# A minibinder against a bacterial transcriptional regulator

The binder covered a mostly helical surface of its target, a bacterial transcriptional regulator, where hydrophobic side chains and threonines lay among charged residues, many of them acidic. The binder itself had 64 residues and three helices. All structures and binding effects described here were computed rather than measured, and may be mistaken.

Target sequence: MQAFRQQVANHSQKPPSEEKVRDRVLKTAQRLFANRGYDATTTKDLATQAGIAEGTLFRHFENKKAILVEVATAGWIEILTDLLTELSEMGSYKAVAQVMKRRMFRLHENGELLRVCFFEAQFHPELRERIQSEVISKMTNVTEAFFETAMERGIYRKMNPRVVAQVFLGMFTIAGFSSDTIVESDAPPHAMKEMAEGIADIFLNGVLAEPEEVNQDE

Starting binder sequence: KKTFKEAFLDSVKILIKSGLRSPEKAKKQYRKAYAFLTGKPNDEEADKEFDEFLKKVEKELEKQ

Predicted complex (target, then binder):
């Protein structure tokens, strides 16, 4: 680790602002796209708020759509990676349910950019294609591999891990950035918490080992 | 058909390349993923595997 840090530091001793510029632009875009909307945010706004010239911004990013895709990709992958990391630490199915409920609620609270990205993809076919091929595919693959591992360890019952992964991601899509489409837009914040808890409970009862309540009614 | 280790590290690579996750924080995350994958926590071995992964990421950044 220390050798890598030194190598990264040596790379950063070129123009020292270059790596920080990308970070500033991505963080600025996260905030402005979420708060103002994608169409209302210009690359000039992004550059000004990031404290750089617009020409400098274009050295790092081809266009505004490229900035949105990169922010959305990293943001969604971060949320999913952190969720799967937390689930990987759970030794009981009660703990899994608690993690699912908490993370679905947190995704709703902190998923504003992903909601903007989903909305924009409906009106921008090129953006939709990149999200599907670059984001959704990677999310599905890591989630499938996670569930396959959990099944091999006996934590979850044997099922088709790709189907489970797709259902899991679909449930998080609803909880995270389609909620206004499904739930009334003026609903109180606790309504979204209740939906996230319900989704987690349905998932738990569908994937945990020994689903005895399902087999009782003959 | 990627193993969970490969798929998880691909996700971490995206986060490192985007600048939104430090290599040090990602290393701590991998310790947890390693314990999940193997069923037995071993931070020393997880760190060794992650350091090898970081070398690959560094080579990719040099080509870009």

Each mutant was made from and compared with the working design, the best binder up to that point. Substitutions always refer to the binder.

## The polar contacts and the third helix

The first mutant combined Q29A and N42D. On binder helix 2, Q29 had hydrogen-bonded to target D82 and T85, while loop residue N42 had no stable contact. The pair was predicted to be deleterious and was dropped. A29 only grazed T85 and D42 made no lasting contact, so the missing hydrogen bonds were a plausible cause, though this mutant did not separate the substitutions.

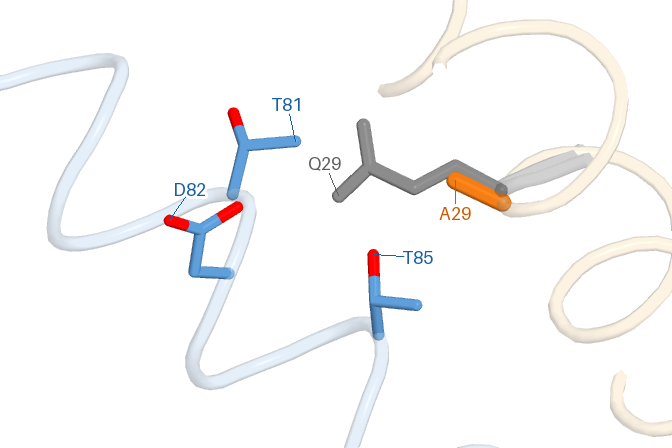
Q29A beside target T81, D82 and T85, with the old side chain in gray, the new one in orange and target residues in blue. These views use one predicted model apiece and draw its polar contacts as dashes; only those that persist from model to model count as bonds in the text.

L54A shortened a helix 3 leucine that had no persistent contact with the target. Predicted binding was essentially unchanged, and leucine stayed. The alanine also lay outside the interface, which probably explained the indifference.

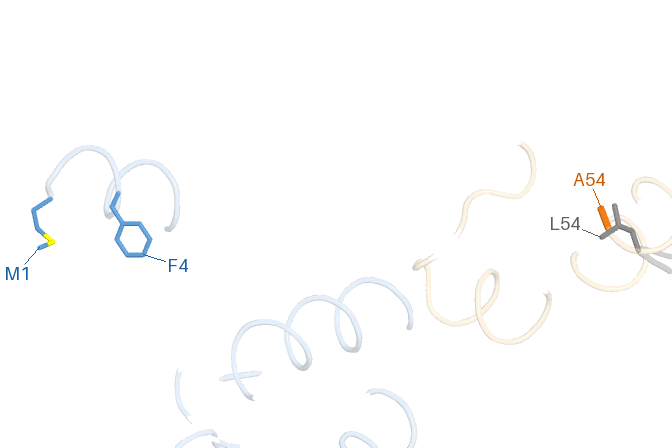
L54A, shown with target M1 and F4.

Next came R21M with E24D. Binder R21, in the loop after helix 1, had formed salt bridges with target E78 and D82, whereas E24 on helix 2 had no regular partner. The calculation disfavored this mutant, and it was set aside. It could not be placed reliably on the target. Removing a positive charge beside two carboxylates was a likely cost, but E24D may have contributed.

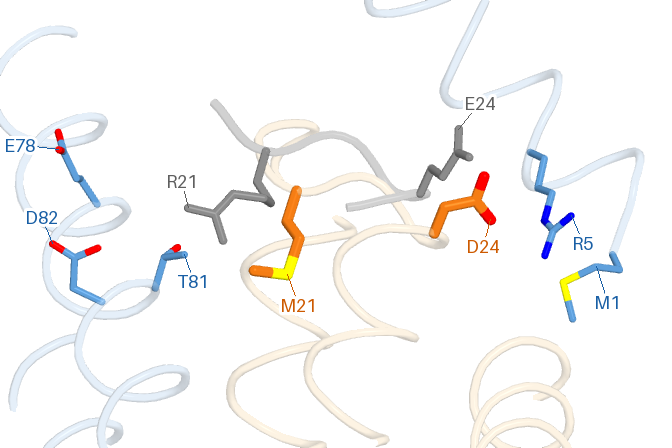
R21M and E24D, shown with target residues including E78, T81 and D82.

Q29A was then tried alone, again removing the amide that bonded to target D82 and T85. The result was a predicted loss, so glutamine was retained. Although the bound arrangement was uncertain, Q29A evidently lowered predicted binding without N42D, consistent with a useful polar contact here.

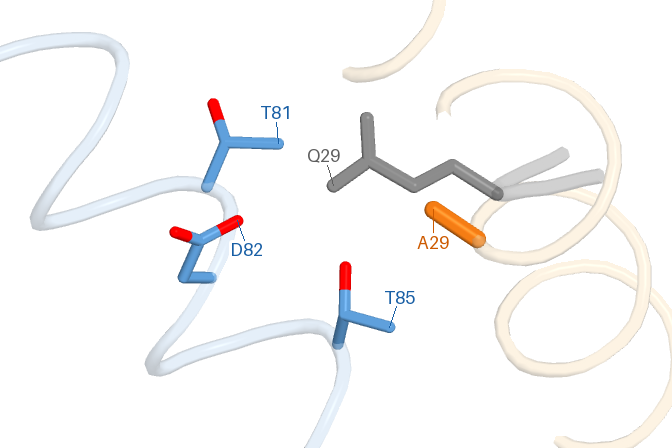
Q29A alone, with target T81, D82 and T85.

## Helix 2 and the start of helix 1

A33V enlarged a helix 2 alanine that had not consistently reached the target. It was predicted to be beneficial and entered the working design. V33 lightly brushed target T85 and S88. Elsewhere, binder F4 gained packing against target L84 and V142, while binder Q29 lost its hydrogen bond to T85. The benefit may therefore have come from how the binder settled, more than from valine's own contacts.

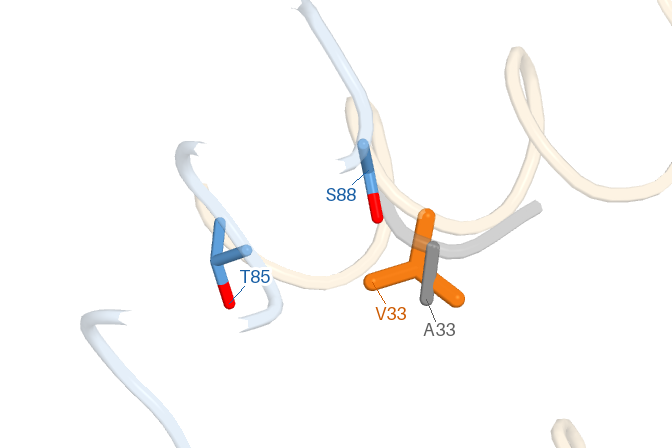
A33V next to target T85 and S88.

F4D and K32Q came together. F4, on binder helix 1, had rested against target L84, V142, A145 and F146, while K32 on helix 2 had lain against target T85 and formed a salt bridge with E89. Predicted binding was greatly reduced, and neither was kept. No dependable model of the complex emerged. Putting a carboxylate on a hydrophobic patch and removing a salt bridge could both have been costly.

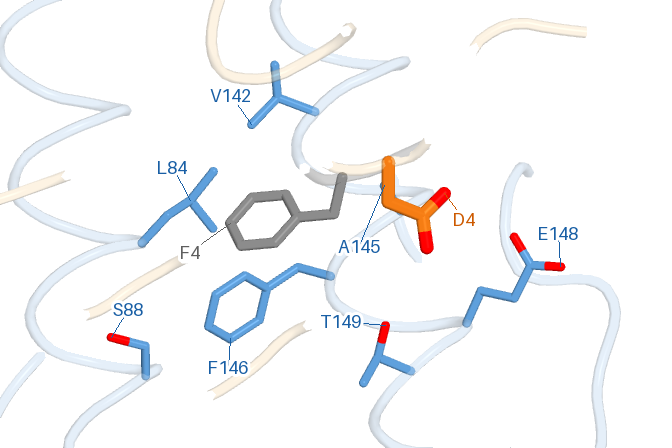
F4D, with target residues including L84, V142, A145 and F146.

K32R exchanged that same lysine, the partner of target T85 and E89, for another positive residue. This substitution was predicted to be neutral, and lysine remained. Arginine preserved the packing and the salt bridge, suggesting that either cation served. Binder Q29 regained its hydrogen bond to T85 and binder V33 packed against that threonine, without evident benefit.

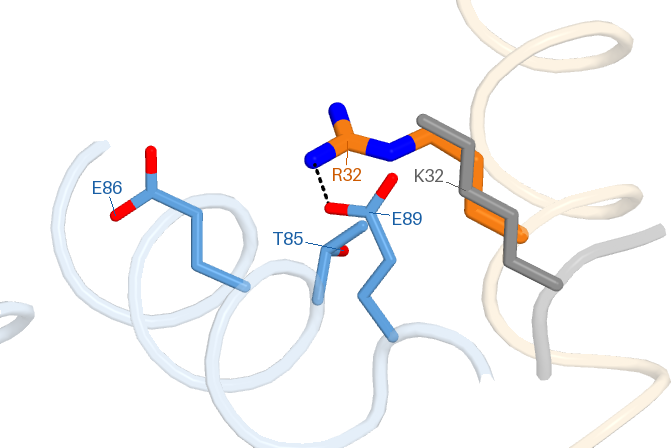
K32R beside target T85, E86 and E89.

F4L put a smaller, aliphatic side chain where the ring had met target L84, V142, A145 and F146. The mutant was inferior by the score and was discarded. Leucine kept A145 and F146 and reached target T149, but lost L84 and V142. It probably covered the patch less fully while offering little in exchange.

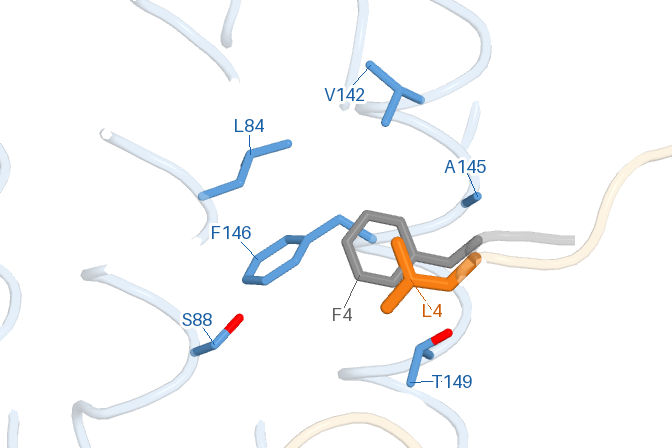
F4L among target L84, V142, A145, F146 and T149.

F4R replaced the same ring on that hydrophobic patch with a long, positive side chain. Predicted binding was about the same, so phenylalanine stayed. In a shifted pose, arginine formed salt bridges with target E148 and E152 and a hydrogen bond to T149. Binder F8 gained packing against target V142 and F146, and binder A7 against target N141, while binder L15 left target T81. The new interactions apparently compensated for the ring, illustrating how different chemistry can give similar outcomes.

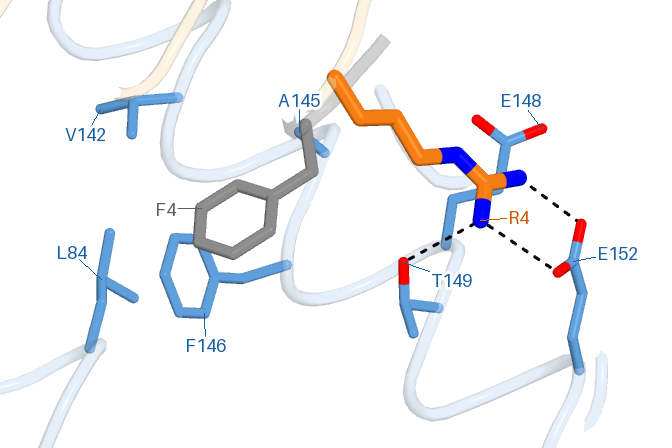
F4R, with target residues including A145, E148, T149 and E152.

## Helix 1 and the loop that follows it

L20Y and R21K altered neighboring loop residues. Binder L20 had touched target A74, and R21 had bridged target E78 and D82. A large predicted loss followed, and the pair was rejected. The binder's placement was too uncertain to assign contacts. Tyrosine may have been awkward to accommodate, or lysine may have spanned two carboxylates less well than arginine's broad guanidinium group.

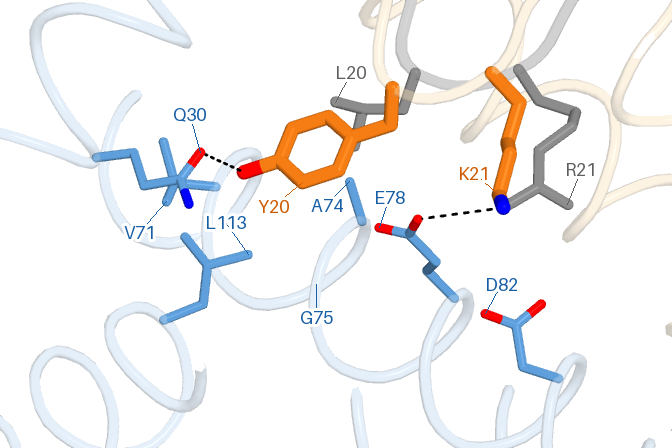
L20Y and R21K, with target residues including Q30, A74, E78 and D82.

S11V changed a small polar residue on helix 1 that had only skimmed target I77, T81 and V142. It was disfavored by the calculation and went no further. Valine packed against target K138 and V142, while binder F4 lost contact with target L84. Branching close to the backbone may have disturbed the neighboring fit.

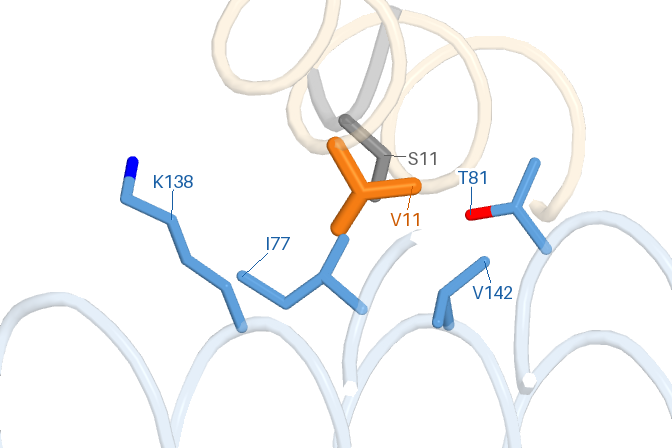
S11V near target I77, T81, K138 and V142.

S11L replaced the same loosely contacting serine with a longer hydrophobic residue. Predicted binding improved, and L11 joined V33 in the working design. Leucine packed against both I77 and V142 of the target. Because it branches farther from the backbone than valine, it plausibly spanned a gap that valine could not.

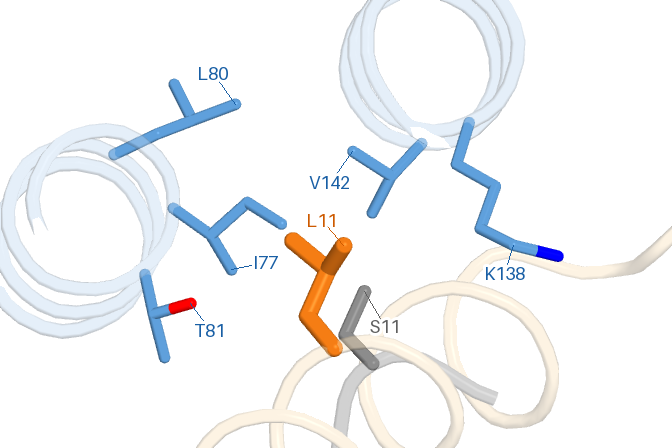
S11L amid target I77, L80, T81, K138 and V142.

V12L was paired with L20R. On helix 1, V12 had made only marginal contact with target T81, while L20 in this working design lay against target Q30, A74 and E78. The mutant was superior by the score, and both substitutions were carried forward. L12 still scarcely reached T81, whereas R20 retained A74, hydrogen-bonded to Q30 and formed a salt bridge with E78. Those polar contacts offered a possible explanation, but neither substitution was tested alone.

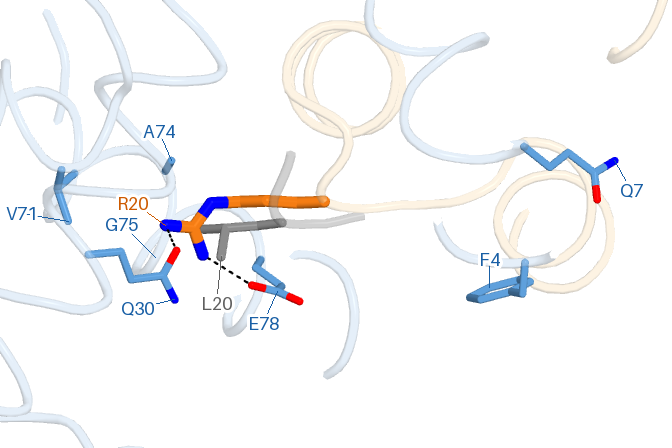
L20R, with target residues including Q30, A74 and E78.

F4L was tried in the updated working design, where the ring still contacted target L84, V142, A145 and F146. It was predicted to be strongly deleterious and was not adopted. Leucine touched target Y93, A145 and F146, and the binder moved. Binder Y30 and V33 gained packing, but Q29 lost hydrogen bonds to target D82 and T85, and binder L15 lost target T81. The ring may thus have helped position contacts well beyond its own patch.

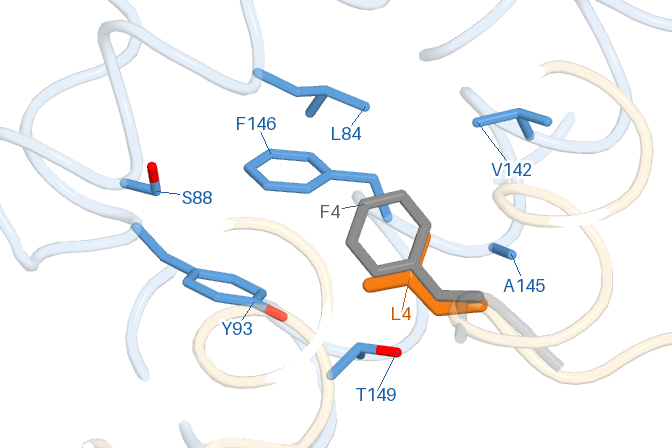
F4L, with target residues including L84, Y93, V142, A145 and F146.

L11K introduced a charge where leucine had packed against target I77 and V142. The calculation strongly disfavored it, and leucine was kept. Lysine touched both residues and also target K138. Since contact persisted, the likely costs were partial burial of a charge and repulsion from K138.

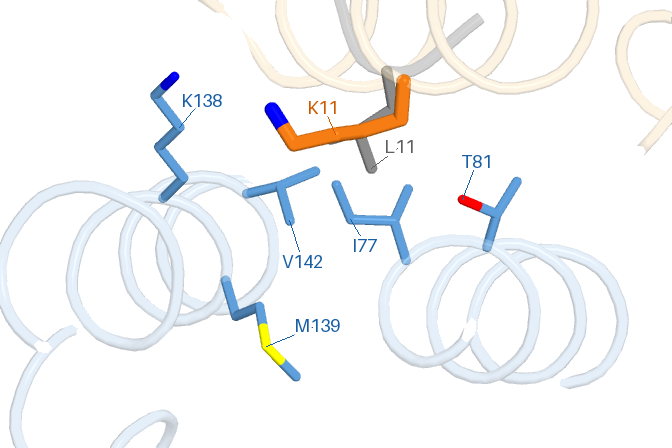
L11K beside target I77, T81, K138, M139 and V142.

## The whole interface

The best design carried S11L, V12L, L20R and A33V, and represented a large predicted gain over the start.

Final binder sequence: KKTFKEAFLDLLKILIKSGRRSPEKAKKQYRKVYAFLTGKPNDEEADKEFDEFLKKVEKELEKQ

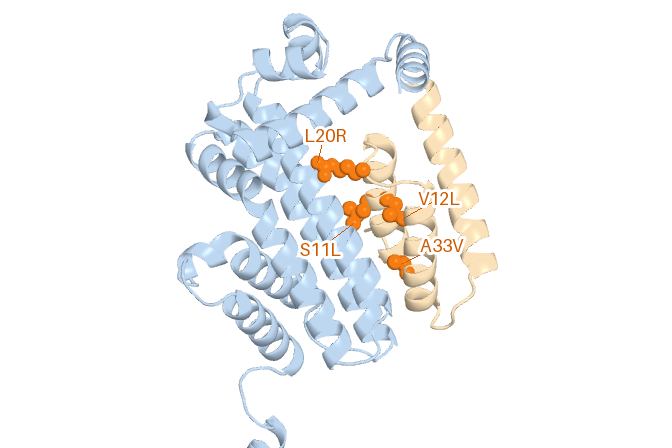
The final complex, with the target in pale blue, the binder in pale orange and the side chains changed from the start as orange spheres.

The predictions favored a hydrophobic face on binder helix 1, with phenylalanine at position 4 against target L84, V142, A145 and F146, and leucine at position 11 between target I77 and V142. Arginine matched phenylalanine at position 4 in an earlier background. Binder F8, L15 and F36 added packing but were never varied. Valine was preferred to alanine at position 33.

Along the target's acidic stretch, the predictions favored positive or hydrogen-bonding partners: arginine at position 20 (introduced alongside L12) for target E78, arginine at 21 for E78 and D82, glutamine at 29 for D82 and T85, and lysine or arginine at 32 for E89. They argued against leucine at binder position 4, valine or lysine at 11, and alanine at 29, as well as the combinations that replaced R21 or joined F4D with K32Q.